# Designing a minibinder for an exonuclease domain-containing protein

The target is an exonuclease domain-containing protein from Chlamydomonadales.

Target sequence: MSQSNSFAALDGADEEVSMASVQKSADSGSSQDEAKHGGTGVVRRRLKNPLVWVDLEMTGLDVERDTIIEVACIITDGDLGKEVQGPATAIHHSDAVLESMNDWCKEHHGKSGLTQRVRESTVSMEQAEQDLLDFVQQHCEEGMAQLAGNSIHVDRMFLLKYMPRVTSYLNYRIVDVSSIKELSRRWFPQAYRKAPRKKLAHTALSDIRESIEELRYYRKTVFKSPNQCK

Starting binder sequence: NDEDESEESQNQQQFNNRLWLQMMRNELEELEENIEYIEEEIEEVKGGDDGEDSEEKLEELEEEKKELEEYYEETKKFFEKLKKKQ

Predicted starting complex, target first:
């Protein structure tokens, strides 16, 4: 599933993706003029028409039987010009849960080091939900941001079950880059073939950045510019 | 009883296997398309209009192709193993 979010668990151990690294990136985000009234707490960086990009790693495809083992998030504005890096968190699960995965998941999450990070993590699902919710609330008004990614409808099903406070805060609509990919394959086959190729050395944050870059590519190649829509 | 429980478990495993087969089939198709595209790029570079940068580009493309082919074979192996469980 190299073009979808969930199951390309490749060895990405060359770079540590830590909560400290994510926190530094979030602290250095750009300022927004809307935050000038700043007597109301931490929300100073409201992005215009924000998109909340999420990538989940999971134990499988069946929301009734499977669970989330890693979550990562980046928030962009609607023009895809600004990015704010959020959490990238392995969520603790028992060895029984990890052993329940099929052979493909065991091999790929083992090879990437994710299974061990899950085993060692001290972060519960509830804490991961709260951390993600806090991050989204810092940058987005309630109901305003759409969930975004590749095949993001799958991620949304898991978020609805396991992190419902996050999905309740987001807009009910999604921006699914895979839908644009499928239309591009049908209507713009030359542009489709030249889309940025996925690299096989993945972290959850790098997968999100690839999804963002893919959407930028389609905006440039298969959508008319605003001047052309007059 | 145990036989009834095993039948329900087998039915759910077969449904889950079908979802995995669909996902793996899509992945294999995309890898095939990516490999075809990179082969065309390699032929264009070999067609010889680029200077010394052509050799470095060709080397990068060949390495990318090799990585895609290895991932394709791993994915196909799992797909065929899972297909036999149907």
């Amino acid at each position: 599933m190299s073009q979808s979010n969930s199951f390309a668990a490749l060895d990405g151990a060359d770079e540590e993706v830590s909560m400290a690294s994510v926190q530094k990136s979030a602290d250095s985000g750009s300022s927004q003029d809307e935050a000038k009234h700043g007597g109301t707490g931490v929300v100073r960086r409201r992005l215009k028409n924000p998109l909340v990009w999420v990538d989940l790693e999971m134990t499988g495809l069946d929301v009734e039987r499977d669970t989330i083992i890693e979550v990562a998030c980046i928030i962009t504005d609607g023009d895809l010009g600004k990015e704010v890096q959020g959490p990238a968190t392995a969520i603790h699960h028992s060895d029984a849960v990890l052993e329940s995965m099929n052979d493909w998941c065991k091999e790929h999450h083992g090879k990437s080091g994710l299974t061990q990070r899950v085993r060692e993590s001290t972060v519960s699902m509830e804490q991961a939900e709260q951390d993600l919710l806090d991050f989204v609330q810092q940058h987005c008004e309630e109901g305003m941001a759409q969930l975004a990614g590749n095949s993001i409808h799958v991620d949304r099903m898991f978020l609805l079950k396991y992190m419902p406070r996050v999905t309740s805060y987001l807009n009910y609509r999604i921006v699914d880059v895979s839908s644009i990919k499928e239309l591009s394959r049908r209507w713009f086959p030359q542009a489709y073939r030249k889309a940025p190729r996925k690299k096989l050395a993945h972290t959850a944050l790098s997968d999100i950045r690839e999804s963002i870059e893919e959407l930028r590519y389609y905006r440039k190649t298969v959508f008319k510019s605003p001047n052309q829509c007059k | 009883n145990d036989e009834d429980e095993s039948e329900e478990s087998q039915n759910q495993q077969q449904f889950n296997n079908r979802l995995w087969l669909q996902m793996m089939r899509n992945e294999l198709e995309e890898l095939e398309e990516n490999i075809e595209y990179i082969e065309e790029e390699i032929e264009e570079v070999k067609g010889g209009d680029d200077g010394e940068d052509s050799e470095e580009k060709l080397e990068e493309l060949e390495e990318e192709k090799k990585e895609l082919e290895e991932y394709y074979e791993e994915t196909k192996k799992f797909f065929e193993k899972l297909k036999k469980k149907q």

Every structure here is a computed model, and every binding outcome is a prediction rather than a measurement.

## Variant 1

What happens when the starting binder, the first parent, changes Leu31 to Tyr and Glu41 to Arg in helix 1, and Glu64 to Gln in helix 2?

Result: Predicted binding is about the same, and the parent stays. Glu41 and Glu64 form salt bridges with target Arg197 that their replacements lose, while position 31 makes no lasting contact either way. New contacts may compensate: binder Ser9 hydrogen-bonds to target Arg65, and binder Glu67 and Leu68 settle against target Leu200.

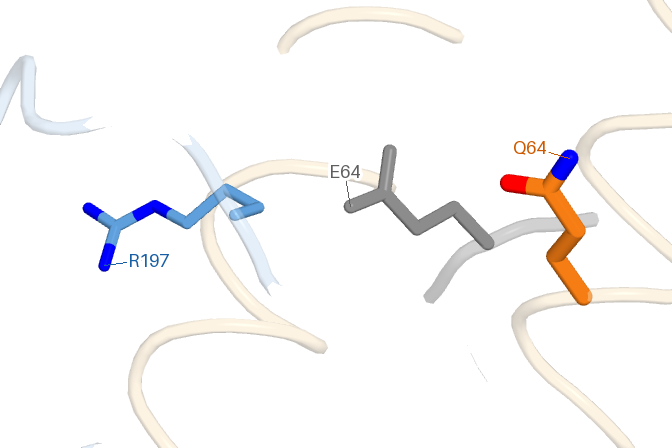
Glu64 to Gln beside target Arg197, with the old side chain gray, the new one orange and the target's residues blue. In every panel, a dashed line is a polar contact in that particular model; only those that persist from model to model count as bonds in the text.

## Variant 2

How does the binder fare with Trp20 to Ser and Tyr37 to Glu in helix 1, plus Glu67 to Phe in helix 2?

Result: It is predicted to bind far worse, so the parent stays. In the parent, Trp20 nestles among target Phe7, Leu61, Asn102, Trp104 and Cys105, Tyr37 lies against target Lys194 and Arg197, and Glu67 grazes target Leu200. The variant cannot be placed reliably on the target. Exchanging a broad ring for tiny serine is a likely cause, though that replacement is not tested alone.

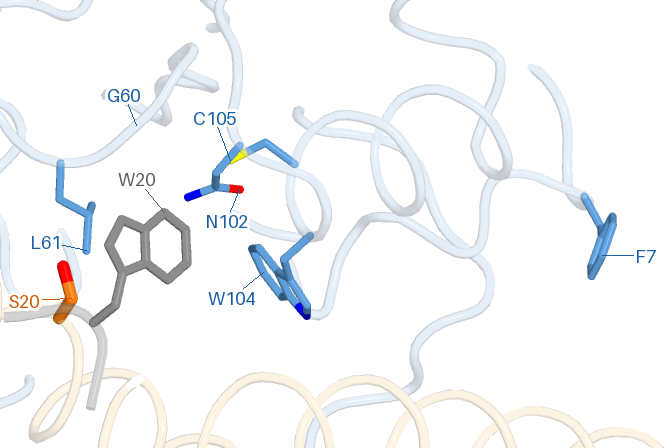
Trp20 to Ser among target Phe7, Leu61, Asn102, Trp104 and Cys105.

## Variant 3

What follows from shortening two binder side chains, Gln12 to Asn in helix 1 and Glu64 to Asp in helix 2?

Result: Expected affinity hardly changes, and neither replacement is kept. Gln12 rests on target Arg65, which Asn12 only just reaches. Asp64 preserves the charge and the salt bridge to target Arg197, and binder Leu68 gains contact with target Leu200.

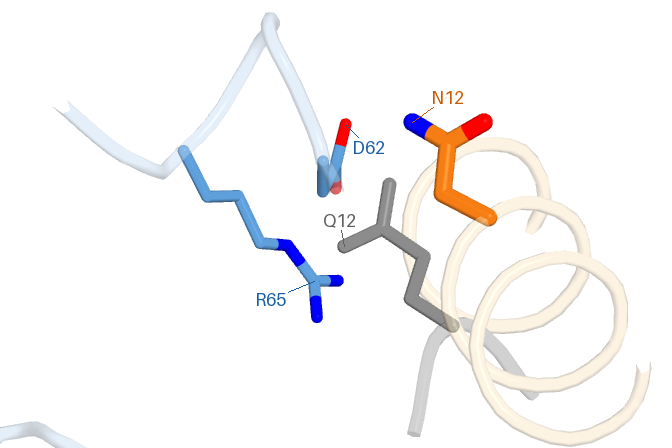
Gln12 to Asn near target Asp62 and Arg65.

## Variant 4

What is the effect of Glu30 to Tyr and Tyr37 to Asp in helix 1, with the binder's Leu61 to Arg in helix 2?

Result: The variant roughly matches the parent in silico and is set aside. Glu30 only brushes target Lys181, whereas Tyr30 lies against target Ala13 and Asp14 and hydrogen-bonds to the backbone of target Ala13 and Lys198. Asp37 trades packing against target Lys194 and Arg197 for a salt bridge with target Arg193. Arg61 puts positive charge near target Arg197, which the leucine merely grazed, so gains and costs may cancel.

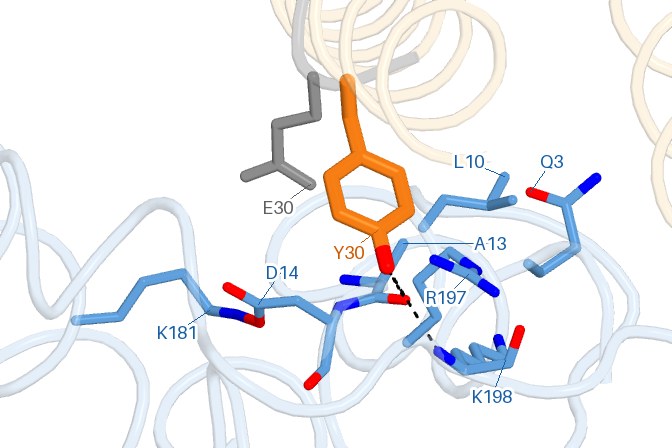
Glu30 to Tyr near target Ala13, Asp14, Lys181 and Lys198.

## Variant 5

How do Glu30 to Ser and Glu41 to His in helix 1 combine with Tyr71 to Phe in helix 2?

Result: The set is computed to be about neutral, leaving the parent in place. Ser30 and His41 make no lasting contact, so position 41 loses its salt bridge to target Arg197. The binder shifts, and Phe71 keeps target Leu200 while reaching target Trp104 and His108. Binder Thr75 also hydrogen-bonds to that tryptophan, and these additions may offset the loss.

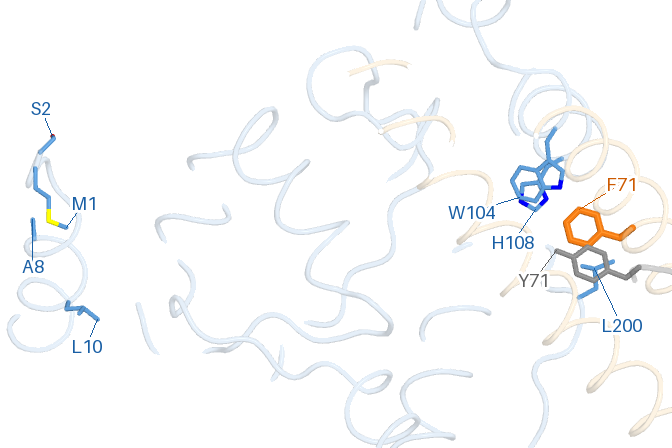
Tyr71 to Phe near target Trp104, His108 and Leu200.

## Variant 6

What comes of Glu40 to Arg and Glu41 to Pro in helix 1, together with Phe78 to Leu in helix 2?

Result: They are predicted to weaken binding and are dropped. The parent's Glu40 and Glu41 pair with target Arg193 and Arg197 respectively, and its Phe78 leans on target Trp104. The variant has no trustworthy modelled position, so its contacts are unknown. Charge repulsion, a proline disrupting the helix and the lost ring are all plausible causes.

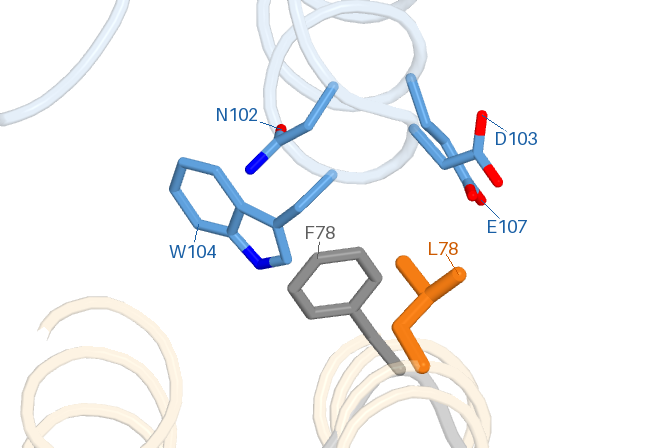
Phe78 to Leu near target Asn102, Asp103, Trp104 and Glu107.

## Variant 7

How does the binder respond to Glu41 to Asp in helix 1 and Phe78 to Trp in helix 2?

Result: It is predicted to bind better and becomes the parent. Glu41 pairs with target Arg197, while the shorter Asp41 engages target Arg193 as well. Trp78 keeps the phenylalanine's contact with target Trp104 and spreads its larger ring onto target Asp103 and Glu107. Better charge placement, broader packing or both could account for the gain.

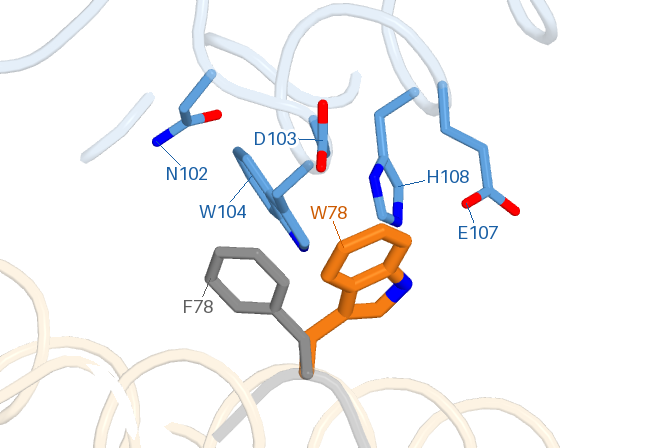
Phe78 to Trp beside target Asp103, Trp104 and Glu107.

## Variant 8

What do Leu68 to Asp and Lys85 to Ser, both in binder helix 2, do to the complex?

Result: They are expected to reduce affinity, and the parent stays. Leu68 sits against target Leu200 and Lys85 skims target Asp103, but neither replacement holds a contact, and the binder moves. The likelier cost is at position 68, since charged aspartate is a poor partner for a hydrophobic leucine.

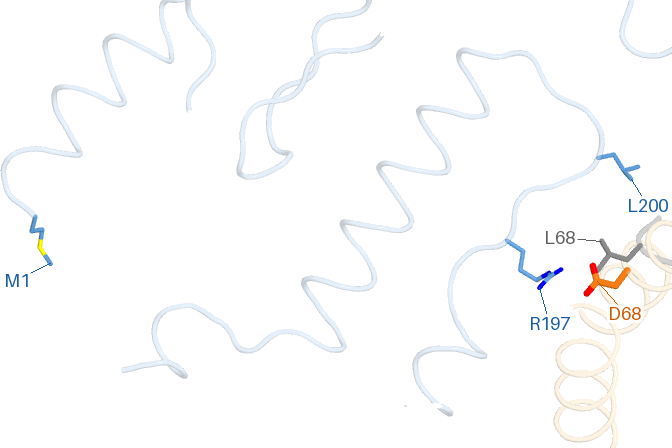
Leu68 to Asp near target Met1, Arg197 and Leu200.

## Variant 9

What happens with Asn1 to Gly in the binder's opening loop and Glu30 to Asp in helix 1?

Result: Predicted binding is essentially level, so neither is carried forward. Position 1 has no lasting contact before or after. In this parent Glu30 forms a salt bridge with target Lys181, and Asp30 retains it despite a shift in the binder's position.

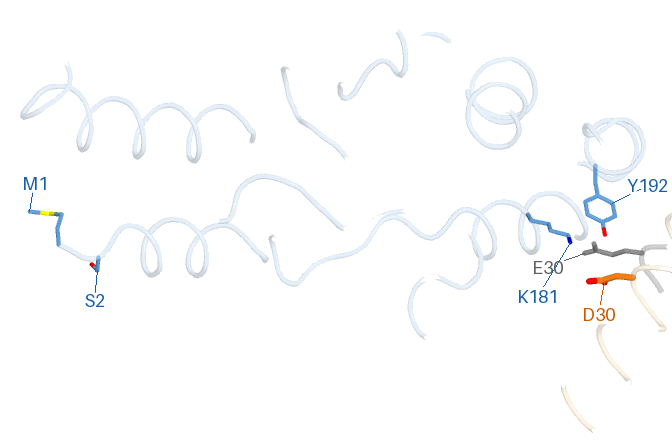
Glu30 to Asp near target Lys181 and Tyr192.

## Variant 10

How does a binder with Glu27 to Tyr in helix 1, and Leu68 to Gly and Glu74 to Val in helix 2, compare with the parent?

Result: It underperforms in silico and is discarded. Position 27 moves from target Gln3 to Trp104, and Gly68 nearly loses target Leu200. Val74 touches target Glu107 without the former charge repulsion, but binder Glu70 takes over the salt bridge to target Lys111. As the binder shifts, its Asn34, Ile38 and Glu64 let go of target Arg197, although its Tyr37 gains contact there. Together with variant 8, this suggests that Leu68 matters, without isolating it.

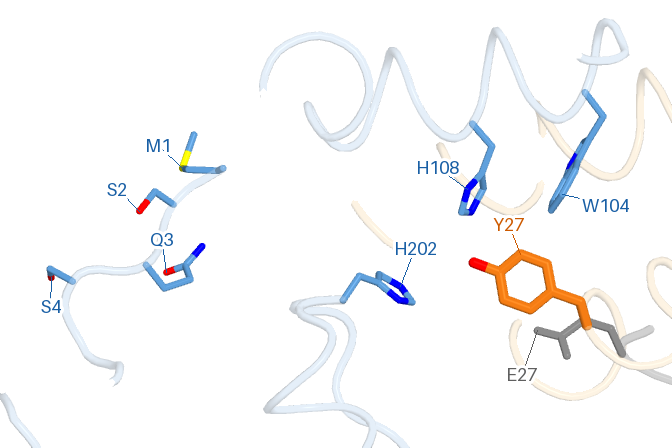
Glu27 to Tyr near target Gln3 and Trp104.

## Variant 11

What is the outcome of Leu31 to Met in helix 1 and Tyr71 to Arg in helix 2?

Result: Computed binding is similar, and the parent stays. Position 31 still holds no contact. Tyr71 touches target Met1 and Leu200, and Arg71 keeps the latter, perhaps because its long hydrocarbon stem can stand in for the ring.

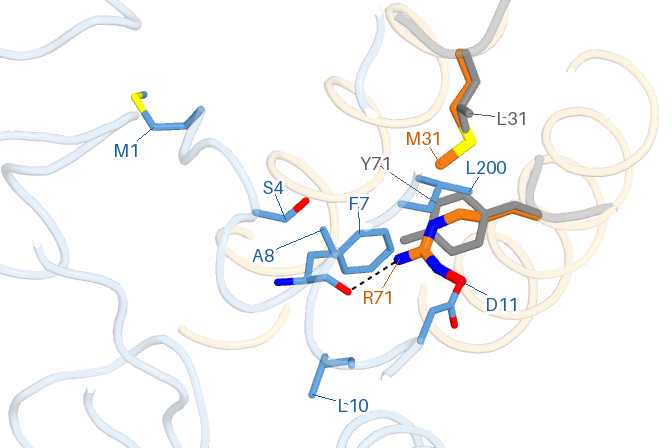
Tyr71 to Arg and Leu31 to Met, with target residues including Met1 and Leu200.

## Variant 12

What follows from Glu27 to Leu in helix 1 and Trp78 to Asp in helix 2?

Result: The pair is computed to be unfavorable and is not kept. Leu27 gives up target Gln3 and only brushes target Ser4 and Trp104, while binder Asn34 loses target Arg197. Asp78 still meets target Trp104 but loses the ring's packing against target Asp103 and Glu107, and brings negative charge near the latter. An acid probably suits this acidic patch poorly.

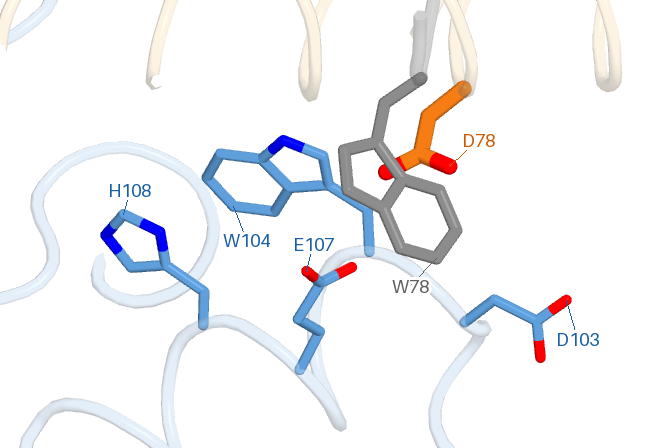
Trp78 to Asp beside target Asp103, Trp104 and Glu107.

## Variant 13

How does the binder fare with Leu19 to Gln and Ile38 to Val in helix 1, plus Trp78 to His in helix 2?

Result: It outperforms the parent in silico and takes its place. Position 19 still grazes target Leu61, and position 38 still rests on target Arg197. His78 keeps a ring against target Asp103 and Trp104 and now hydrogen-bonds to target Glu107. The binder shifts, bringing its Met23 onto target Trp104 and its Lys81 into a salt bridge with target Asp103. A compact polar ring plausibly suits this patch, though the replacements cannot be credited separately.

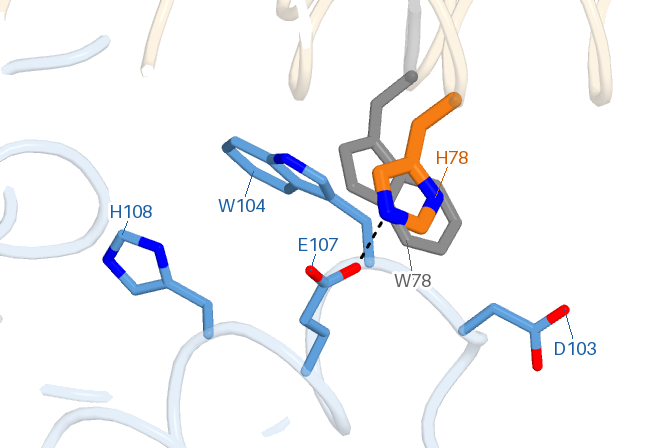
Trp78 to His beside target Asp103, Trp104 and Glu107.

## Variant 14

What is the effect of Gln13 to Leu and Tyr37 to Pro, both in binder helix 1?

Result: The variant is predicted to bind worse, and the parent stays. Leu13 loses a faint contact with target Arg65. Tyr37 lies against target Arg193, whereas Pro37 only skims target Arg197. Binder Asn34 loses target Arg197, though binder Glu33 gains packing against target Tyr192. Since aspartate at position 37 is tolerated in variant 4, proline's distortion of the helix may matter more than the missing ring.

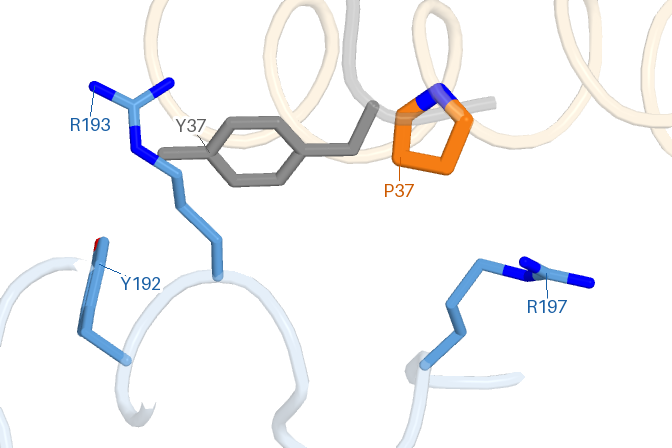
Tyr37 to Pro near target Tyr192, Arg193 and Arg197.

## Variant 15

What comes of Tyr37 to Phe and Glu40 to Leu, one turn apart in binder helix 1?

Result: They are expected to enhance affinity, giving a new parent. Phe37 keeps target Arg193 and adds target Tyr192, which binder Glu33 also presses against. Leu40 gives up the salt bridge to target Arg193 but still lies along that side chain. The target's tyrosine ring and arginine stem seem to welcome nonpolar partners, although neither replacement is tested alone.

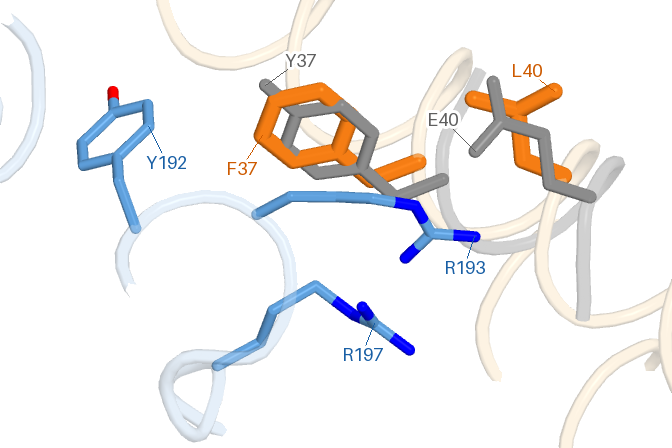
Tyr37 to Phe and Glu40 to Leu beside target Tyr192, Arg193 and Arg197.

## Variant 16

How do Phe15 to Lys and Met24 to Phe in helix 1 combine with Lys77 to Arg in helix 2?

Result: They are predicted to strengthen binding, and this variant becomes the parent. Position 15 has no lasting contact either way, Phe24 meets target Trp104 as methionine did, and Arg77 just begins to reach target Glu107. Ring-to-ring packing may help, but the contacts do not clearly explain the gain.

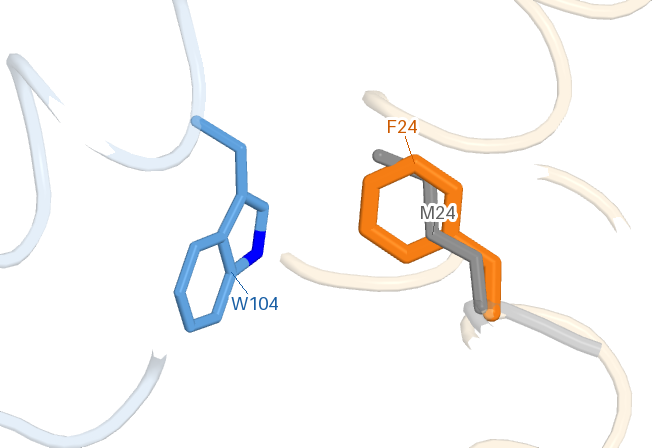
Met24 to Phe beside target Trp104.

## Variant 17

What happens with Asn16 to Ser, Trp20 to Phe and Leu21 to Ile, all in binder helix 1?

Result: Expected affinity is about the same, and the parent stays. Like tryptophan, Phe20 touches target Gly60, Leu61, Asn102, Trp104 and Cys105, suggesting that a smaller ring suffices. Position 21 remains without a lasting contact. Packing against target Arg65 fades at binder positions 12 and 16, while binder Lys15 gains a salt bridge with target Asp62, which binder Gln19 also touches.

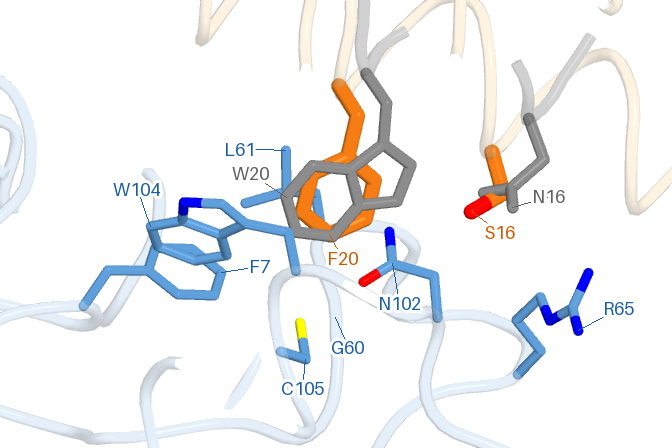
Trp20 to Phe and Asn16 to Ser near target Leu61, Arg65, Asn102, Trp104 and Cys105.

## What this target wants from a binder

The best design is variant 16, which also carries the replacements kept from variants 7, 13 and 15. It is predicted to bind far better than the start, and its interface is modelled with confidence.

Final binder sequence: NDEDESEESQNQQQKNNRQWLQMFRNELEELEENIEFVELDIEEVKGGDDGEDSEEKLEELEEEKKELEEYYEETKRHFEKLKKKQ

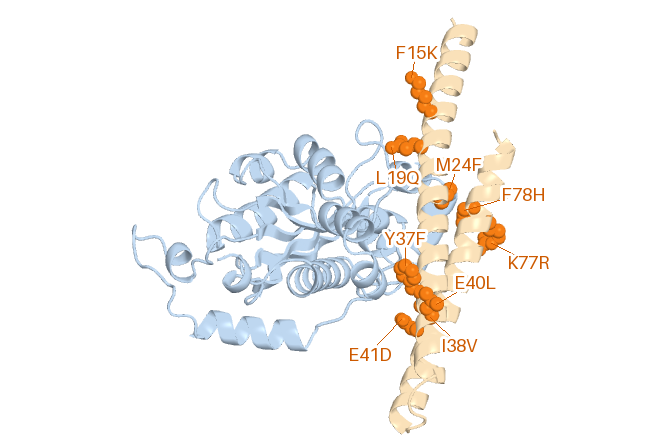
The final complex, with the target pale blue, the binder pale orange and side chains that differ from the start as orange spheres.

Because replacements come in groups, preferences at single positions are inferences. Around target Leu61 and Trp104, the predictions favor a hydrophobic binder face with an aromatic ring at position 20, supported by Met23 and Phe24. Beside target Asp103 and Glu107, they favor a ring that can donate a hydrogen bond at binder position 78, with Lys81 supplying positive charge.

Around target Tyr192, Arg193, Lys194 and Arg197, the favored binder mixes nonpolar packing from Phe37, Val38 and Leu40 with salt bridges from Asp41, Glu44 and Glu64. Its Leu68 covers target Leu200, while its positions 30, 31 and 71 tolerate varied side chains.

The predictions disfavor designs that put proline at binder position 37 or 41, serine at 20, aspartate or glycine at 68, or an acid at 78.